# Recognition of an Acyl Carrier Protein by an Antibody Fv: A Substitution Study

The target is an acyl carrier protein from *Streptomyces*.

Target sequence: MRAEAAATIRAFLARRFPDETVEDGQDIFATGLATSLFTMELVRFVERTFGFEVPDRELQMSSFRSIDAMADLVVRMDTASATG

Starting antibody, heavy (H:) and light (L:) variable domains, each numbered sequentially along its chain: VH: QVQLVQSGGEVKKPGASVKVSCKASGYNVTILLISWVRQAPGQGLEWMGWINRLDNETNYEQKFQGRVTMTTDTSTGTAYMELRSLTSDDTAVYYCARAIRYDFGGIIGVLMRVWGQGTTVTVSS VL: DIQLTQSPDSLAVSLGERATINCKSSQSLFHEFLQQNLLAWYQQKPGQPPKLLIYWASSRESGVPDRFSGSGSGTDFTLTISSLQAEDVAVYYCQQAFSNPATFGGGTKVDIK

Modelled complex:
Amino acid sequence: MRAEAAATIRAFLARRFPDETVEDGQDIFATGLATSLFTMELVRFVERTFGFEVPDRELQMSSFRSIDAMADLVVRMDTASATG
Amino acid sequence: QVQLVQSGGEVKKPGASVKVSCKASGYNVTILLISWVRQAPGQGLEWMGWINRLDNETNYEQKFQGRVTMTTDTSTGTAYMELRSLTSDDTAVYYCARAIRYDFGGIIGVLMRVWGQGTTVTVSS
Amino acid sequence: DIQLTQSPDSLAVSLGERATINCKSSQSLFHEFLQQNLLAWYQQKPGQPPKLLIYWASSRESGVPDRFSGSGSGTDFTLTISSLQAEDVAVYYCQQAFSNPATFGGGTKVDIK
Repeated sequence: MRAEAAATIRAFLARRFPDETVEDGQDIFATGLATSLFTMELVRFVERTFGFEVPDRELQMSSFRSIDAMADLVVRMDTASATG
Repeated sequence: QVQLVQSGGEVKKPGASVKVSCKASGYNVTILLISWVRQAPGQGLEWMGWINRLDNETNYEQKFQGRVTMTTDTSTGTAYMELRSLTSDDTAVYYCARAIRYDFGGIIGVLMRVWGQGTTVTVSS
Repeated sequence: DIQLTQSPDSLAVSLGERATINCKSSQSLFHEFLQQNLLAWYQQKPGQPPKLLIYWASSRESGVPDRFSGSGSGTDFTLTISSLQAEDVAVYYCQQAFSNPATFGGGTKVDIK
């Protein structure tokens, strides 16, 4: 699951930014790669690809900051309820 | 455990409709992408289509176009598949599955990752 | 539409021996952007829903025993059970995730000899 999510997100970024090498841990906001318009595309891509609505508590930079962060988000949404 | 829970089995007469429900259990988030697959007795798996709740986009296999309607209920997070004008050829177990969608360059593929328990629909007089 | 042809239709294998199942696609399943072959394998035990075993031709789903492995690329794919166990009696299906409509192979029934 996590490795699949990372590879899929990596492919999306590589298609969108073909001249860039984005490391899995690289902060895409700090380097200026992610604009506000692209961030909306990224959230939509994650939702449509992995088939879940990103909850409001996860609509923040830390959840989308890197390939690793987004892969972790996908795993959190797929494996456990946030409330018991 | 995360699971998809489907409605119970049904017996229908030819010409009737059936509506099968599918609800995610054990998730705290809304599951948006559900695929439907059926299996006639002793036969293989047949993909029927998928629905994306986020934008209400549907994609139906050509064989079912015009007879199938896939919907969701946003208030309960339940997905539905309705099949109309039933014949005995529609006797099958109907599965829902949480899908992963691959859309790169307009070519859309789907992987079924988590399956519901199945709903037996029997069409007989 | 992408057609998948599985062989054999049925297979009987002694406990602890190797079972090999083939799946052929009518066109390449290699996805240039993912750099992966988008073929999945499912196990369906009697009276149960299908269960995902292998995705992207060779990646094992979480919780799937190591004796299950997938291989192949392009149009030719193989599922291997390295040491058949009693609980592996099932029908196995390949499925292409490359393009809609999603399509399945006809299935391979694996039994104990």

All structures and outcomes here were computed, not measured, so every statement about binding is a prediction read from models.

## H:R98M

In the H:R98M mutant, recognition of the target was predicted to be poorer than in the starting design, which stayed the working design. H:R98 lies in CDR-H3. The substitution exchanged a long, positively charged side chain for an uncharged, flexible one of similar reach. Neither antibody gave a trustworthy modelled complex, so no contact could be compared. Loss of the positive charge may have mattered, but the models could not show where.

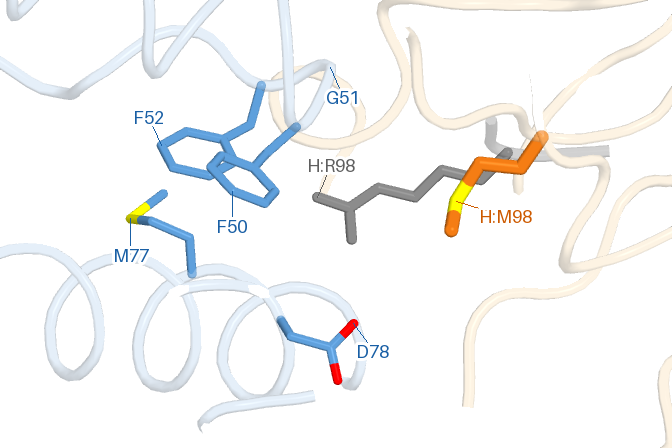
Close-up of H:R98M, with the old side chain in gray, the new one in orange and the target's F50, G51, F52, M77 and D78 in blue. These views use one predicted model apiece and draw its polar contacts as dashes; the text follows the consensus of the predictions, so the two can differ.

## H:I100T

Following H:I100T, the modelled complex showed improved binding, and the substitution was carried forward. This CDR-H3 position went from a purely hydrophobic, branched side chain to a smaller one of similar shape bearing a hydroxyl group. The contacts of I100 were unknown, because the starting complex had not been modelled reliably. In the mutant, T100 sat against the target's T49 and F50. A compact side chain with both polar and nonpolar character plausibly suits that mixed pair.

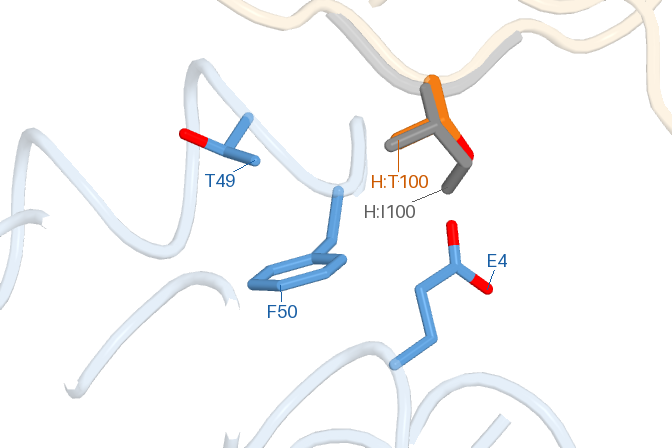
Close-up of H:I100T with the target's E4, T49 and F50.

## H:D103Y

H:D103Y on the target: a probable impairment, and a large one in prediction. The working design therefore kept D103. This CDR-H3 aspartate had made no lasting contact with the target, so the mutant did not lose a known interaction. It replaced a small, negatively charged residue with a bulky aromatic one, and the complex could no longer be modelled with confidence. The contacts leave the result unexplained; the added bulk may have disturbed the loop.

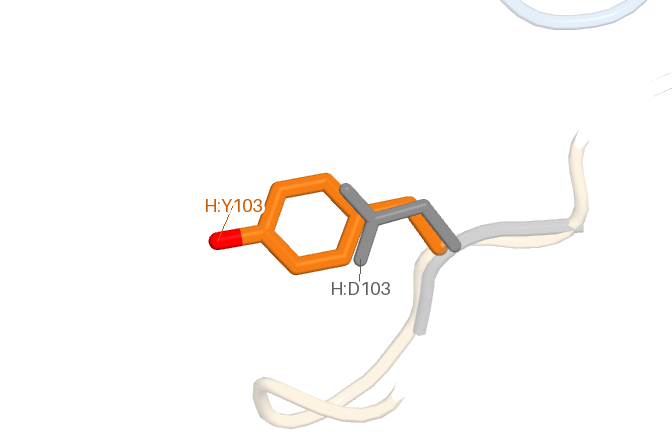
Close-up of H:D103Y, where no target residue lies close enough to be drawn.

## L:L34Y

After L:L34Y, the antibody was predicted to bind much more loosely, and L34 was retained. In the working design this CDR-L1 leucine rested against the target's T8, offering a modest hydrophobic surface. Tyrosine is larger, aromatic and carries a hydroxyl group. No reliable arrangement emerged for the mutant, so the fate of the T8 contact is unknown. One possible reason is that the space beside T8 does not readily admit the larger ring.

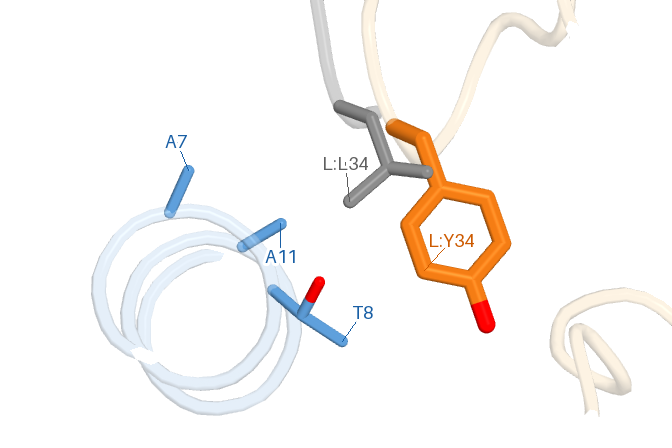
Close-up of L:L34Y with the target's A7, T8 and A11.

## H:L32H

Binding to the target after H:L32H was, tentatively, much reduced in prediction, so L32 stayed. This CDR-H1 leucine touched the target's E47, G51, F52 and E53, while its backbone hydrogen-bonded to the backbone of G51. Histidine brought a polar ring in place of an aliphatic side chain, and the modelled complex became unreliable. Poorer hydrophobic contact, notably with F52, is a plausible cause, though the mutant's own contacts could not be read.

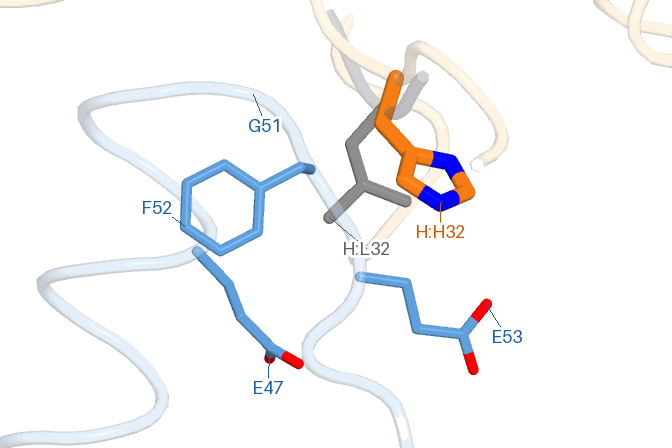
Close-up of H:L32H with the target's E47, G51, F52 and E53.

## H:L32P

The H:L32P substitution was predicted to compromise affinity for the target severely, and the working design again kept L32. The same leucine contacts were at stake: E47, G51, F52 and E53 on the target, together with the backbone hydrogen bond to G51. Proline is smaller than leucine and conformationally rigid, and it lacks the backbone N–H of other residues. Any of these differences could have harmed this site, but without a dependable model of the mutant they could not be separated.

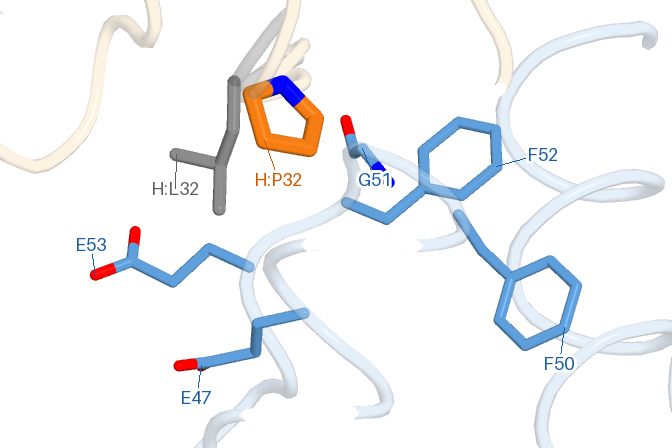
Close-up of H:L32P, the mutant laid onto the earlier design's pose, with the target's E47, F50, G51, F52 and E53.

## L:F33D

In the L:F33D mutant, recognition of the target was predicted to be far better than in the working design, and D33 was carried forward. The original CDR-L1 phenylalanine lay against the target's R15, a contact between an aromatic ring and a positively charged side chain. Aspartate replaced it with a salt bridge to the same arginine. The likely reason is charge: a short acidic side chain complements R15 in a way that an uncharged ring cannot.

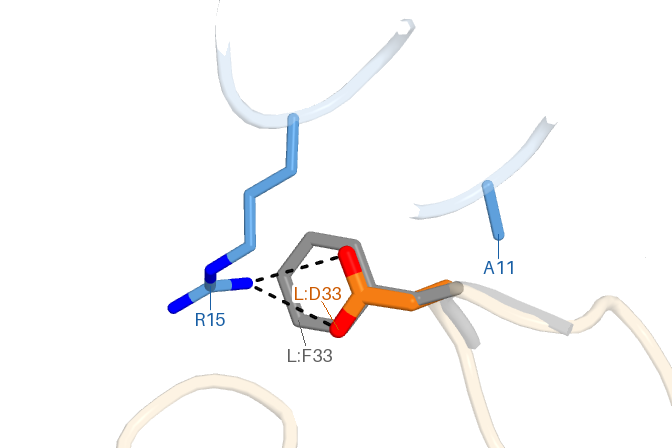
Close-up of L:F33D with the target's A11 and R15.

## H:V29F

Following H:V29F, the modelled complex showed impaired binding, so V29 remained. This CDR-H1 valine had nestled against the target's F52 and M77. Phenylalanine, despite its greater hydrophobic surface, made only a marginal contact with E53. Nearby, T30 lost its contact with E53 and I31 its contact with F52. The larger ring probably did not fit where valine had been, and neighbouring contacts in the loop were lost with it.

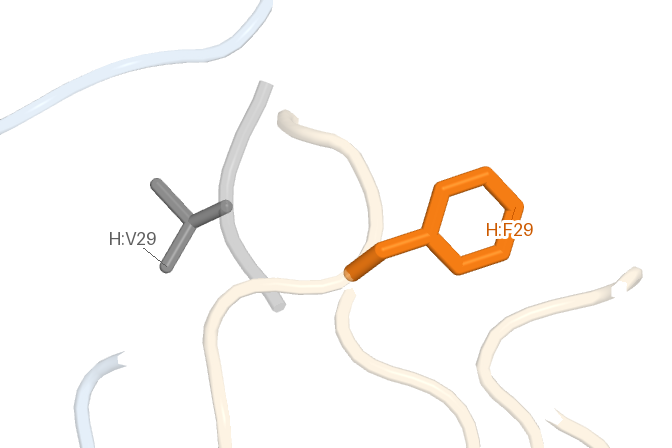
Close-up of H:V29F, with the old binder laid onto the new pose and no target residue close enough to be drawn.

## L:D33Y

L:D33Y on the target: a probable impairment, so the working design kept the aspartate. The salt bridge between D33 and the target's R15 gave way to contact between tyrosine's side chain and that arginine. Elsewhere, H:Y27 gained contact with F52, while H:T30 lost contact with E53. Touching R15 was evidently not equivalent to pairing with its charge. Loss of the acidic group offers the simplest explanation, although the changes in the heavy chain may also have contributed.

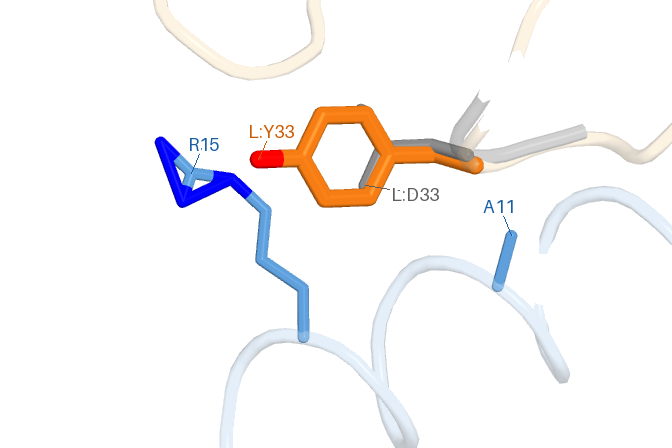
Close-up of L:D33Y with the target's A11 and R15.

## H:F104W

After H:F104W, the antibody was predicted to bind much more loosely, and F104 was retained. This CDR-H3 phenylalanine reached a largely hydrophobic patch on the target formed by T8, A11, F12 and F45. Tryptophan kept only the contact with A11. Both side chains are aromatic, so size is the more likely difference: the bulkier indole apparently could not settle among the same residues.

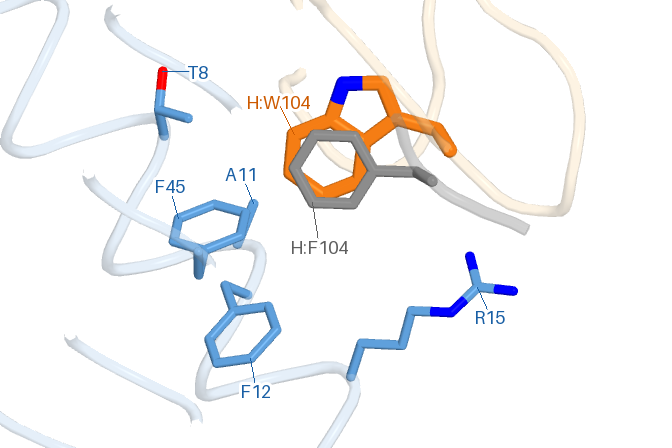
Close-up of H:F104W with the target's T8, A11, F12, R15 and F45.

## H:E57S

Binding to the target after H:E57S was, tentatively, reduced in prediction, and E57 stayed in place. This CDR-H2 glutamate had formed a salt bridge with the target's R48. Serine, short and uncharged, made no lasting contact. In CDR-H1, V29 and I31 also lost contact with F52, and T30 with E53. The missing negative charge opposite R48 is a plausible cause, but the wider losses prevent a clean attribution.

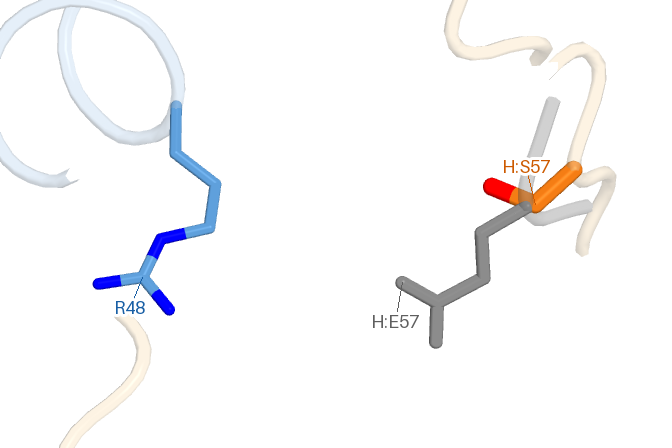
Close-up of H:E57S with the target's R48.

## H:R113T

The H:R113T substitution was predicted to compromise affinity for the target severely, so R113 was kept. This CDR-H3 arginine had paired with the target's E4 in a salt bridge and rested against M1. Threonine did neither. Contacts in CDR-H1 disappeared too: V29 and I31 with F52, and the backbone hydrogen bond between T30 and E53. Threonine is too short and lacks the charge to replace arginine's role at E4, which probably accounts for part of the loss.

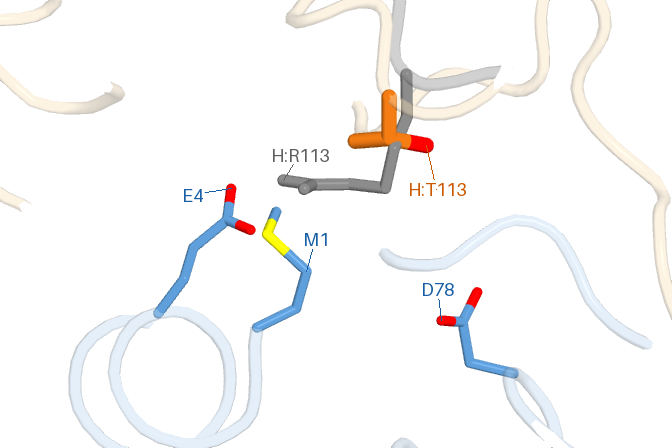
Close-up of H:R113T with the target's M1, E4 and D78.

## H:G105E

In the H:G105E mutant, recognition of the target was predicted to be about equal to that of the working design, which was left unchanged. The CDR-H3 glycine had made only slight contact with the target's R15. Glutamate lay against that arginine and formed a salt bridge with it, yet brought no predicted gain. A likely reason is redundancy, since L:D33 already supplied a negative charge to R15.

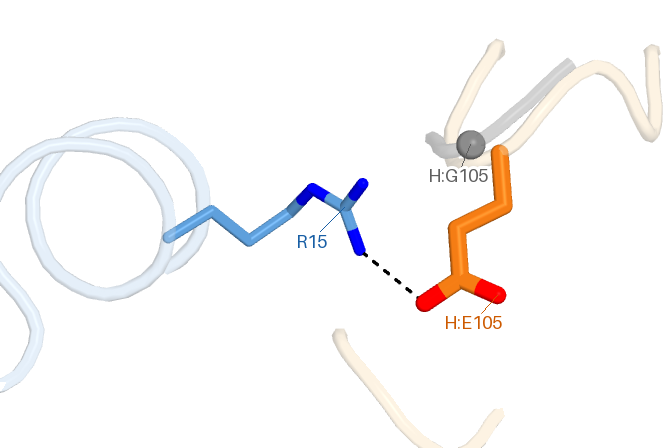
Close-up of H:G105E with the target's R15.

## H:R101N

Following H:R101N, the modelled complex showed impaired binding, and R101 remained. This CDR-H3 arginine sat near the target's R48, a pairing of like charges that would ordinarily be unfavorable. Its backbone also hydrogen-bonded to the backbone of T49. Asparagine removed the positive charge and preserved the backbone bond, so an improvement might have been expected. The listed contacts do not explain the opposite result.

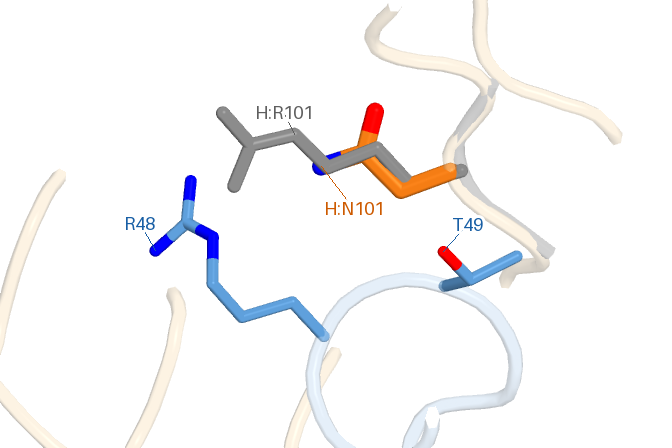
Close-up of H:R101N with the target's R48 and T49.

## H:I31Y

H:I31Y on the target: a probable impairment, large in prediction, so I31 was retained. The CDR-H1 isoleucine had lain against the target's F52. Tyrosine met F52 and G51 only marginally, and H:R98 in CDR-H3 lost its own contact with F52. The larger, more polar side chain probably fitted this surface less well than the compact aliphatic one.

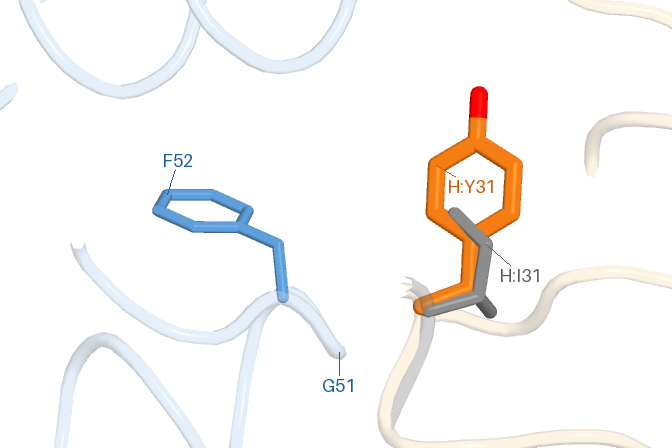
Close-up of H:I31Y with the target's G51 and F52.

## H:N52Q

After H:N52Q, the antibody was predicted to bind more tightly, and Q52 entered the working design. The CDR-H2 asparagine had made only a slight contact with the target's R48. Glutamine carries the same amide group on a side chain one carbon longer, and it formed a hydrogen bond to the backbone of R48. The extra reach is the probable reason for the gain.

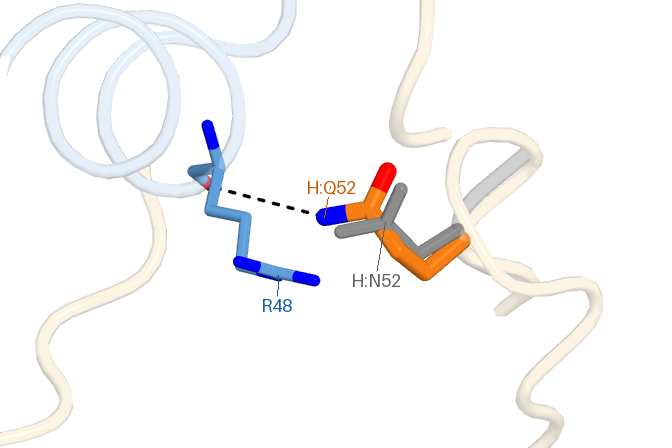
Close-up of H:N52Q with the target's R48.

## L:W56N

Binding to the target after L:W56N was, tentatively, much reduced in prediction, so W56 stayed. This CDR-L2 tryptophan had covered the target's E4 and A7 with its broad aromatic surface. Asparagine, small and polar, made only a faint contact with E4. L:Y55 gained a hydrogen bond to the backbone of M1, but this evidently did not compensate. Loss of the large contact surface is the likeliest cause.

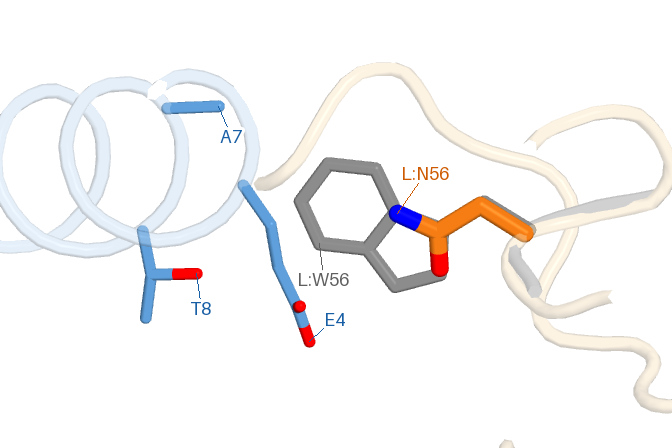
Close-up of L:W56N with the target's E4, A7 and T8.

## H:L32P in the Q52 background

Repeated in the updated working design, the H:L32P substitution was again predicted to compromise affinity for the target severely, and L32 was kept. This time the mutant's contacts could be read. P32 still touched G51 and F52, but lost E47, E53 and the backbone hydrogen bond to G51. H:R53 gained a salt bridge with the target's E53, and H:L54 gained contacts with E47 and E53. Against these, H:V2 and H:T30 lost backbone hydrogen bonds to D78 and E53, and H:V29 lost F52. Proline's missing N–H and smaller side chain plausibly underlie the local losses.

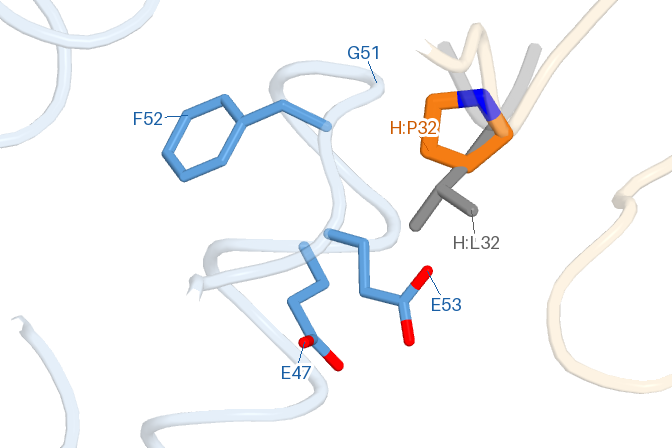
Close-up of H:L32P with the target's E47, G51, F52 and E53.

## The final design

The best design overall combined H:I100T, L:F33D and H:N52Q, and was predicted to bind far better than the starting antibody.

Final antibody, heavy and light variable domains: VH: QVQLVQSGGEVKKPGASVKVSCKASGYNVTILLISWVRQAPGQGLEWMGWIQRLDNETNYEQKFQGRVTMTTDTSTGTAYMELRSLTSDDTAVYYCARATRYDFGGIIGVLMRVWGQGTTVTVSS VL: DIQLTQSPDSLAVSLGERATINCKSSQSLFHEDLQQNLLAWYQQKPGQPPKLLIYWASSRESGVPDRFSGSGSGTDFTLTISSLQAEDVAVYYCQQAFSNPATFGGGTKVDIK

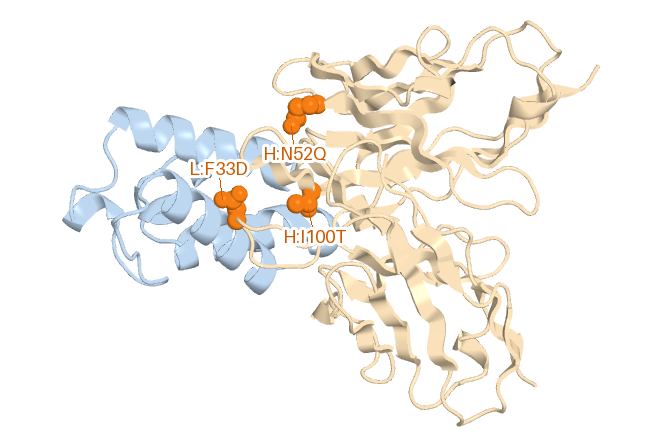
The whole final complex, with the target in pale blue, the binder in pale orange and the side chains that differ from the start as orange spheres.

## What this target wants from a binder

The predictions favor compact aliphatic side chains in CDR-H1. V29, I31 and L32 all meet the target's F52, and every replacement tried there was predicted to be worse, whether larger, more polar or proline. L32 also holds a backbone hydrogen bond to G51.

In CDR-H3, phenylalanine at H:104 suits the patch formed by T8, A11, F12 and F45; tryptophan did not. Threonine is preferred to isoleucine at H:100, beside T49 and F50. On the light chain, leucine at L:34 faces T8, and a broad aromatic residue at L:56 covers E4 and A7.

Charge should be matched. The target's R15 favors an acid at L:33, where both aromatic residues tried were worse, but a second acid at H:105 added nothing evident. The target's E4 favors arginine at H:113. Near R48, glutamine at H:52 reaches the backbone. An acid in CDR-H2 also appears useful: E57 bridged R48 in an earlier model, whereas D55 does so in the final one.

Arginine at H:98 contacts F52 and D78 in the final model, consistent with the early loss on changing it to methionine, though that comparison lacked a reliable complex. D103 and R101 are best left alone, for reasons the contacts do not reveal. Above all, the predictions caution against adding bulk to close-fitting positions and against removing a charge that already has its partner.